# Side-chain changes in a nanobody directed at NADH dehydrogenase subunit E

The target was NADH dehydrogenase subunit E from Rhodobacterales, possibly a single domain of it, and the binder was a 125-residue nanobody. All structures and binding outcomes below were computed, and none was measured in an assay.

Target sequence: MRRPLFPVLACALALSACAAPAPPPVLPAGVTEADLGVFRAAVVEAGCRVTNDTEAAVVEARTDLDPARLRGVVEYLGRTGELVDAGPGGFALRTGPCG

Starting nanobody: EVQLVESGGGLVEAGGSLRLSCVASGLTFDIFFIAWFRQVPGQEREFVSHILLGDFFTYYADSVKGRFTISRDNAKNAMYLQMNELKPDDTAVYYCAARITFGPSATSDSQFEFWGQGTQVTVSS

The site comprised helical residues, including D53 to E60 and P67 to G78, strand residues such as L83, D85 and F91, and loops at V50 to N52 and P88 to G89. Residues are numbered sequentially along each chain, without an antibody numbering scheme. Each candidate was made from, and compared with, the best design at that point, called the parent sequence.

## D30T

The backbone of the binder's D30, in CDR1, formed a hydrogen bond with target R71. The predicted outcome of D30T was a complex of about the same stability, and the parent sequence stayed. Threonine made no steady contact, suggesting that neither the aspartate's charge nor that bond was essential.

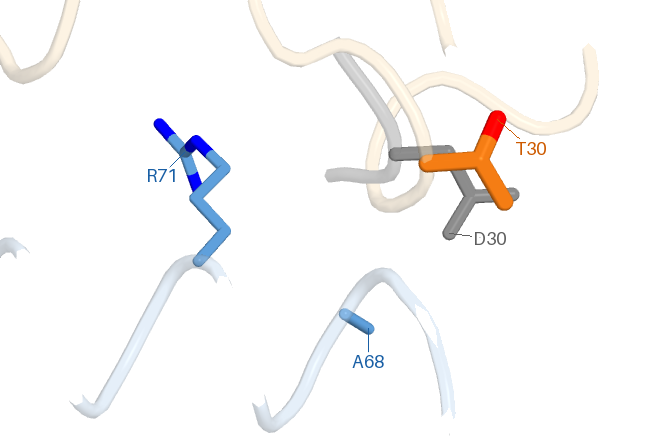
D30T beside target A68 and R71, with the old side chain gray, the new one orange and target residues blue. Here and below, any dashes link polar atoms that lie close in one sampled model; only those that persist from model to model count as bonds in the text.

## I31L and F102L

The binder's I31 in CDR1 only grazed target R71, whereas F102 in CDR3 lay against target A56, V59, E60, L70 and F91. Under I31L and F102L, predicted affinity went down, and both were discarded. The binder could not be placed with confidence, so the new contacts were unknown and neither change could be singled out.

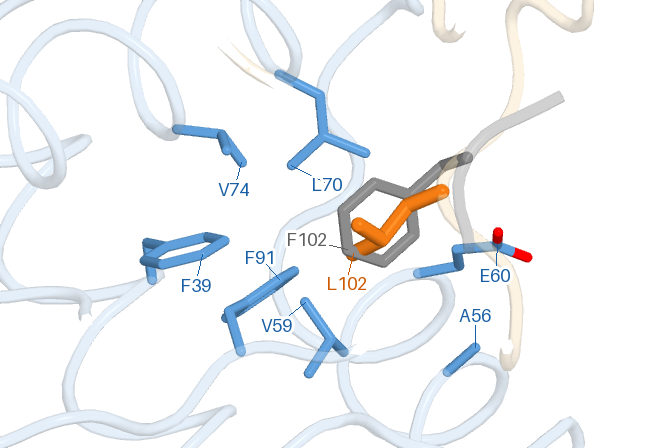
F102L among target F39, A56, V59, E60, L70, V74 and F91.

## D30T, D55L and F57S

This candidate combined D30T, at the residue bonded to target R71, with two CDR2 changes. D55 had no steady partner, and F57 covered target L83, V84 and D85. Owing to these changes, the modelled complex strengthened, and all three entered the parent sequence.

T30 rested on target A68, L55 reached L83 and F91, and S57 retained contact with D85. Replacing a carboxylate with leucine plausibly suited the nonpolar strand surface. Since D30T alone had been neutral, the CDR2 pair was the likelier source of the gain, although its members were not separated.

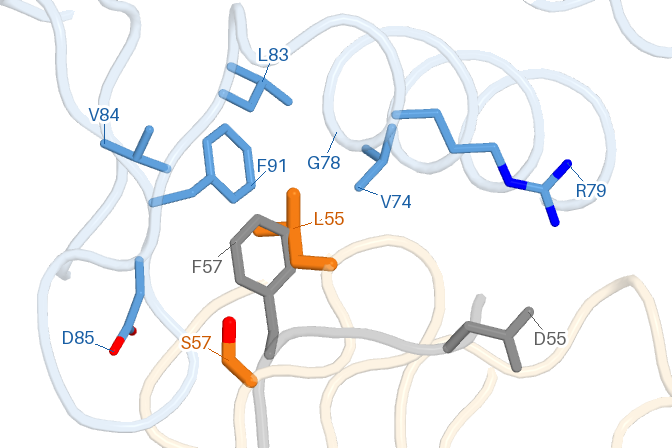
F57S and D55L near target V74, L83, V84, D85 and F91.

## Q111K

The binder's Q111, in CDR3, had no lasting contact with the target. With Q111K, the complex was predicted to form more readily, and the change was kept. Lysine formed a salt bridge with target D53, so its long, positively charged side chain probably supplied an attraction that neutral glutamine could not.

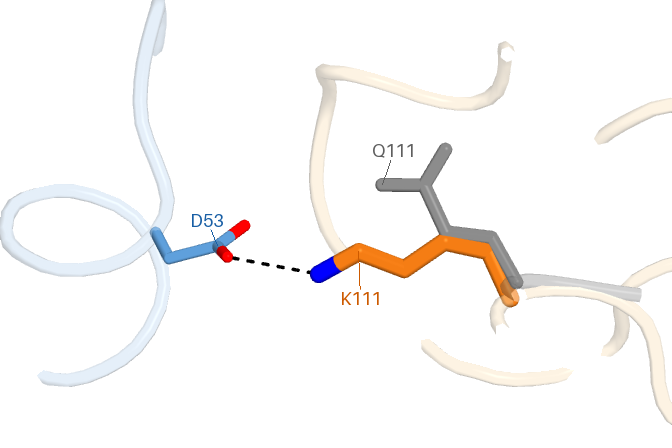
Q111K beside target D53.

## T101G

T101, next to F102 in the binder's CDR3, likewise held no steady contact. When T101G was put into the binder, predicted affinity fell, and threonine was retained. Glycine also found no partner, while contacts shifted in CDR1 and CDR2. Its greater backbone freedom may have loosened the loop presenting F102.

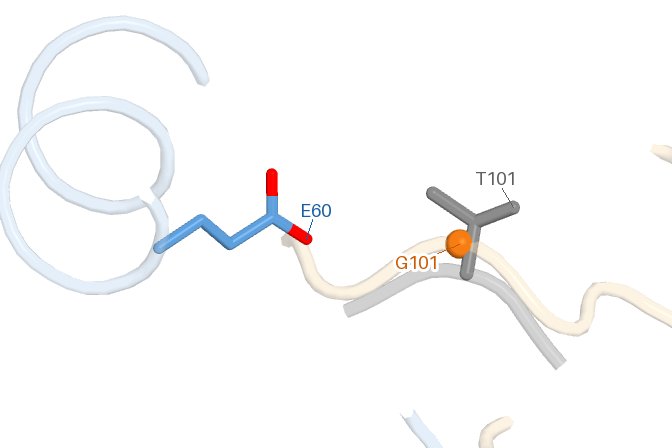
T101G near target E60.

## F102L

In this parent sequence, the binder's F102 contacted target F39, V50, A56, V59, E60, L70 and F91. Following F102L, the complex showed impaired binding in the prediction, and the change was rejected. Leucine touched only V59, E60 and F91, with a backbone hydrogen bond to E60. The smaller, branched side chain probably filled this largely nonpolar pocket less well than a ring.

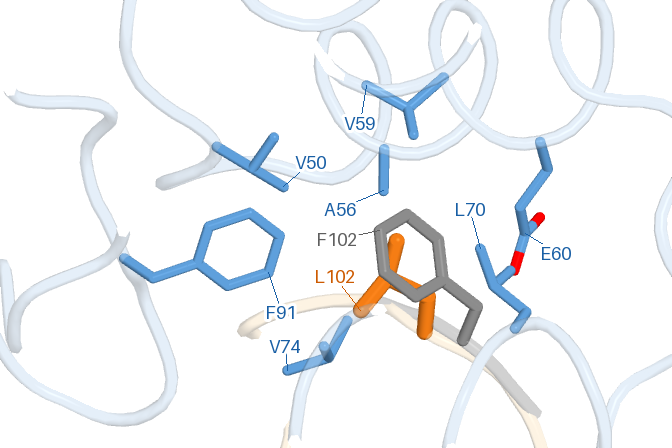
F102L among target V50, A56, V59, E60, L70, V74 and F91.

## H50V

The binder's H50, at the start of CDR2, lightly brushed target P88 and G89. The computed outcome of H50V was a destabilized complex, so histidine stayed. Valine made no steady contact, and new hydrogen bonds from binder Y59 to target D85 and the G87 backbone did not compensate. Histidine's reach or polarity may have helped seat the target loop.

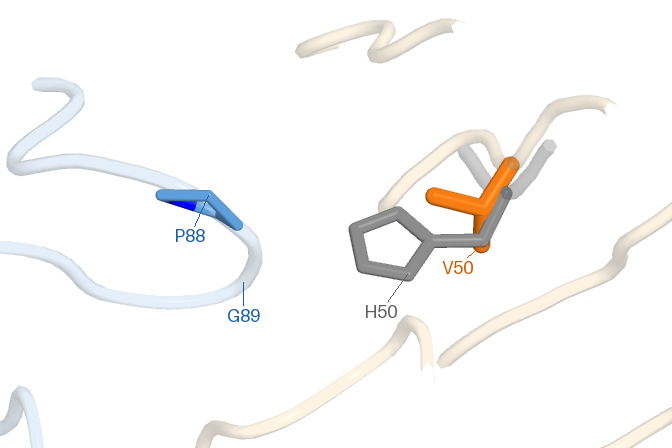
H50V beside target P88 and G89.

## F29S and F102L

In CDR1, the binder's F29 leaned on target A68, while F102 occupied the pocket around target V59 and F91. Under F29S and F102L, predicted affinity went down, and neither was kept. Serine merely skimmed A68 and R71. Leucine bonded to E60 through its backbone but lacked the ring's contacts with F39, V50 and A56. F102L alone had already been unfavorable, leaving the contribution of F29S uncertain.

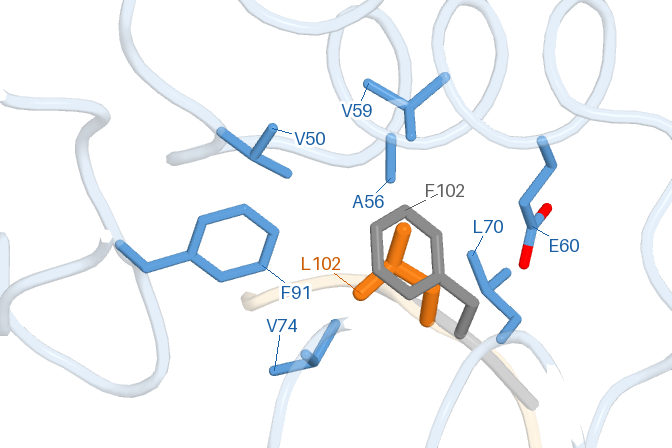
F102L with target V50, A56, V59, E60, L70, V74 and F91.

## L52R and G103S

The binder's L52 in CDR2 rested on target G89, and G103 in CDR3 scarcely met target A56. Owing to L52R and G103S, the predicted complex strengthened, and both joined the parent sequence.

R52 formed a hydrogen bond with the backbone of target G89 and lay against F91, as arginine's polar tip and long aliphatic stem allow. S103 contacted and hydrogen-bonded to target D53, already the partner of binder K111. Both changes offered donors to the target, which plausibly explained the gain, but neither was tested alone.

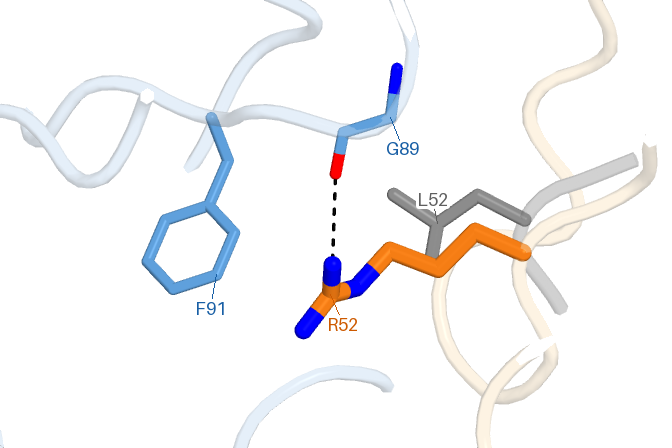
L52R beside target G89 and F91.

## F29S, L53F and A106I

The binder's F29 contacted target A68, L53 in CDR2 grazed target R71, and A106 in CDR3 had no steady partner. With F29S, L53F and A106I, the complex was expected to form less readily, and the set was dropped. F53 settled against R71 and I106 against target P88, while S29 only brushed A68 and R71. Losing the ring at position 29 may have outweighed the added contacts, although either bulkier residue could also have been responsible.

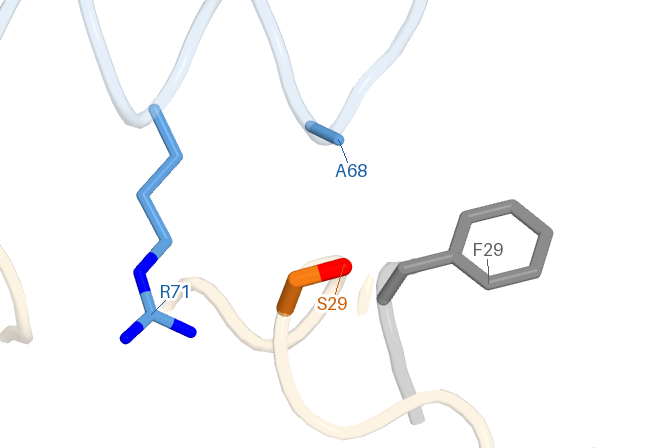
F29S near target A68 and R71.

## F29L, F32L and F56L

Three binder phenylalanines were changed: F29 on target A68, F32 on target P67, L70 and R71, and F56 at the fringe of target E75. When F29L, F32L and F56L were introduced, predicted affinity fell, and the parent sequence stood. L29 made only glancing contacts, L32 kept P67 and R71 but lost L70, and L56 had no steady contact. Broad rings probably covered this helix better, though their individual shares were unresolved.

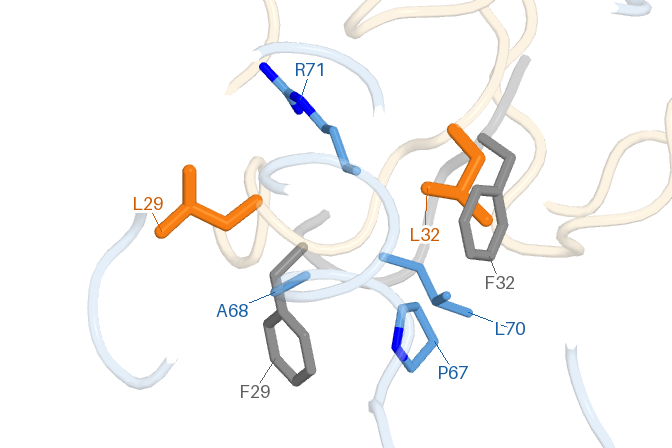
F32L and F29L along target P67, A68, L70 and R71.

## L53F and F102L

The binder's L53 lay at the edge of target R71, and F102 contacted target A56, V59, E60, L70 and F91. Following L53F and F102L, the modelled complex showed greatly impaired binding, and both were rejected. F53 again lay against R71, while L102 lost L70 and gained the backbone bond to E60. Any benefit at R71 apparently could not offset a less well filled pocket.

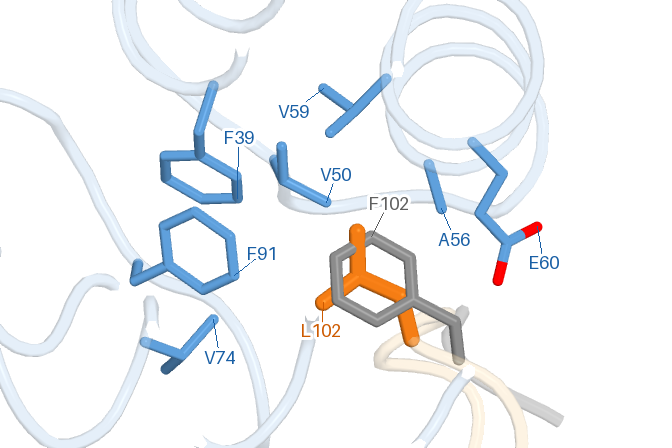
F102L among target F39, V50, A56, V59, E60, V74 and F91.

## F102L

The binder's F102, with the same pocket contacts, was next changed alone. The predicted outcome of F102L was a strongly destabilized complex, and phenylalanine stayed. Leucine touched all the same target residues and added the backbone bond to E60, so the list of partners did not explain the loss; closeness of fit may have. This change alone sufficed for a large loss like that of the preceding candidate.

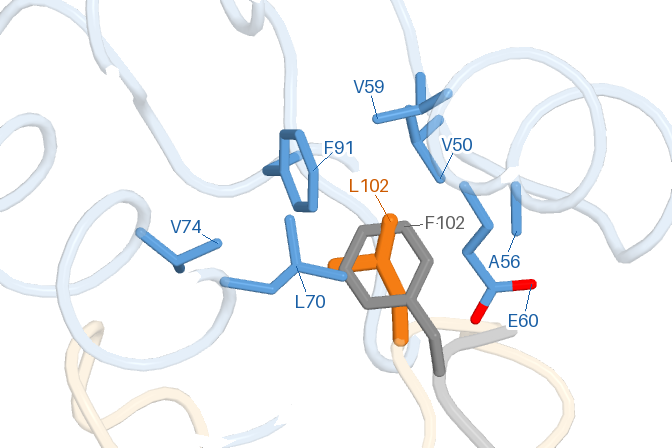
F102L facing target V50, A56, V59, E60, L70, V74 and F91.

## F56Y

The binder's F56, in CDR2, made only marginal contact with target E75. Under F56Y, predicted affinity went up, and tyrosine entered the parent sequence. Y56 lay against E75, and a close approach between the like charges of binder R72 and target R71 disappeared. A hydroxyl-bearing ring plausibly suited the acidic neighbor better, although no hydrogen bond to it appeared in this model.

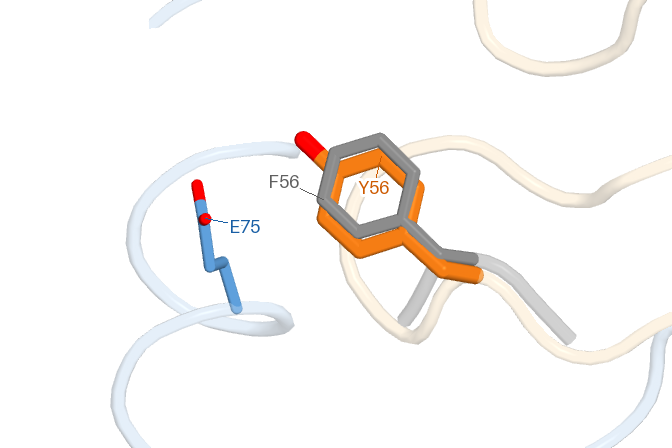
F56Y beside target E75.

## F29S, L53F and F102L

Here the binder's F29 contacted target A68, L53 now rested on target R71, and F102 sat in its pocket. Owing to F29S, L53F and F102L, the computed complex weakened, and none was adopted. S29 kept only faint contacts, F53 remained on R71, and L102 lost A56 while bonding to E60. Binder R52 gained a salt bridge with target D85, but binder H50 lost its hold on P88 and G89. The loss of two rings was a plausible, though unisolated, cause.

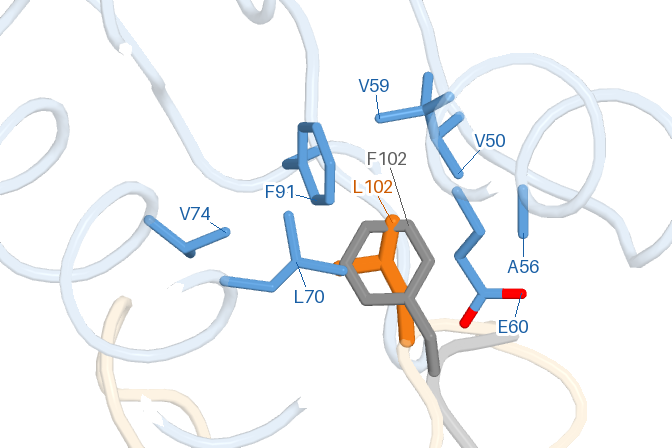
F102L surrounded by target V50, A56, V59, E60, L70, V74 and F91.

## P104V

The binder's P104, in CDR3, nestled against target V50, T51, N52, G89 and G90. With P104V, the complex was predicted to form far less readily, and proline was retained. Valine kept those partners and added F91 and a backbone hydrogen bond to target D53. However, binder H50 lost P88 and G89, and binder R52 left F91 and bridged to D85. Proline's rigid ring probably maintained a loop shape worth more than the added contacts.

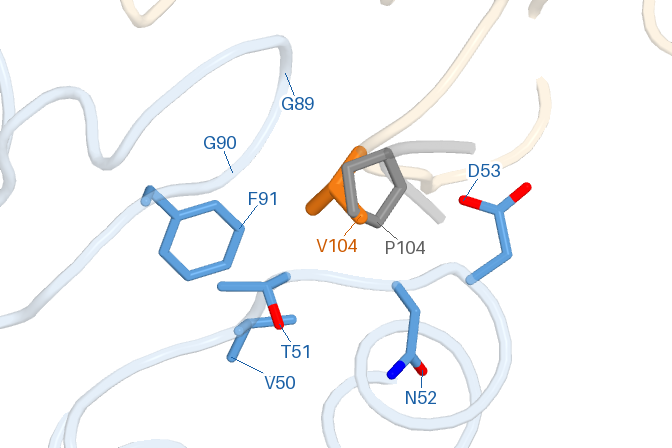
P104V among target V50, T51, N52, D53, G89, G90 and F91.

## F102L

In the parent sequence carrying Y56, the binder's F102 still contacted target A56, V59, E60, L70 and F91. When F102L was put into this binder, predicted affinity fell sharply, and the change was discarded. Leucine kept those neighbors and bonded to E60 through its backbone. Elsewhere, binder S57 gained a hydrogen bond to target D85, but Y56 left target E75 and binder R72 again approached target R71. Poorer filling of the pocket remained the likeliest reason, especially since the loss was smaller when F29S and L53F accompanied it only for reasons the contacts did not reveal.

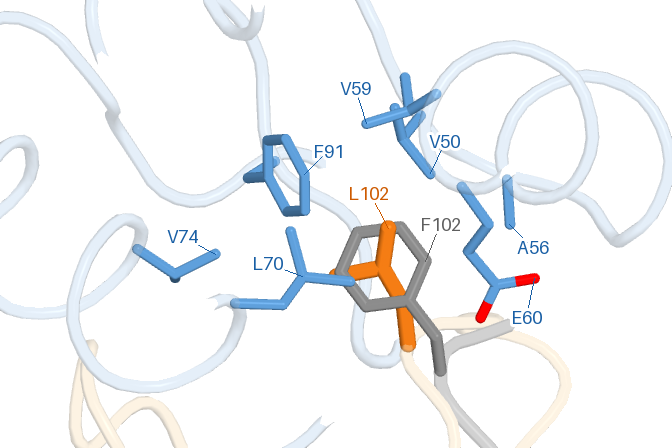
F102L near target V50, A56, V59, E60, L70, V74 and F91.

## T101G

The binder's T101 still had no steady target contact. Following T101G, predicted binding was impaired, and the parent sequence stayed. Glycine made no contact, and binder Y56 actually gained a hydrogen bond to target E75. The contacts therefore did not explain the loss, which again suggested a role for threonine in shaping CDR3.

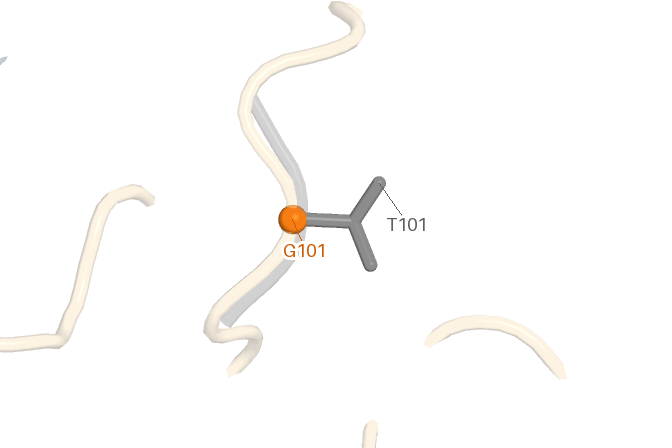
T101G, with no target residue close enough to be drawn.

## The resulting design

The best design overall carried D30T, L52R, D55L, F56Y, F57S, G103S and Q111K. It was predicted to bind far better than the starting nanobody, and its interface was modelled with confidence.

Final nanobody: EVQLVESGGGLVEAGGSLRLSCVASGLTFTIFFIAWFRQVPGQEREFVSHIRLGLYSTYYADSVKGRFTISRDNAKNAMYLQMNELKPDDTAVYYCAARITFSPSATSDSKFEFWGQGTQVTVSS

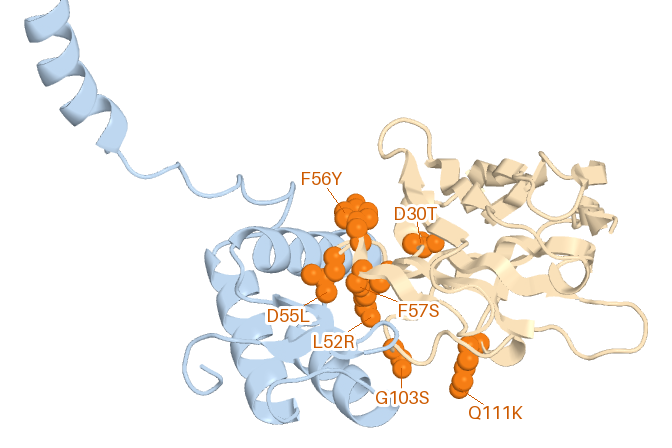
The whole final complex, with the target pale blue, the binder pale orange and the side chains that differ from the start as orange spheres.

## What the target favored in a binder

The predictions favored a CDR3 anchored by the aromatic ring of F102, in the pocket of target A56, V59, E60, L70 and F91, and by rigid P104 between the target's loops. Target D53 favored a positive charge at binder position 111 and accepted a hydrogen bond from S103.

In CDR2, the favored arrangement placed H50 and R52 as donors to the backbone of target G89, a nonpolar L55 that finally rested on target V74, and Y56 against target E75. A small serine sufficed at position 57, beside target D85. In CDR1, the predictions favored keeping the rings of F29 and F32 along the helix from target P67 to R71. The evidence for binder positions 29, 32, 52, 55, 57 and 103 came only from combined changes.

The predictions argued most strongly against leucine at binder position 102 and valine at 104, and also against glycine at 101 and valine at 50. Added contacts were not enough when they came at the apparent expense of pocket fit or loop shape.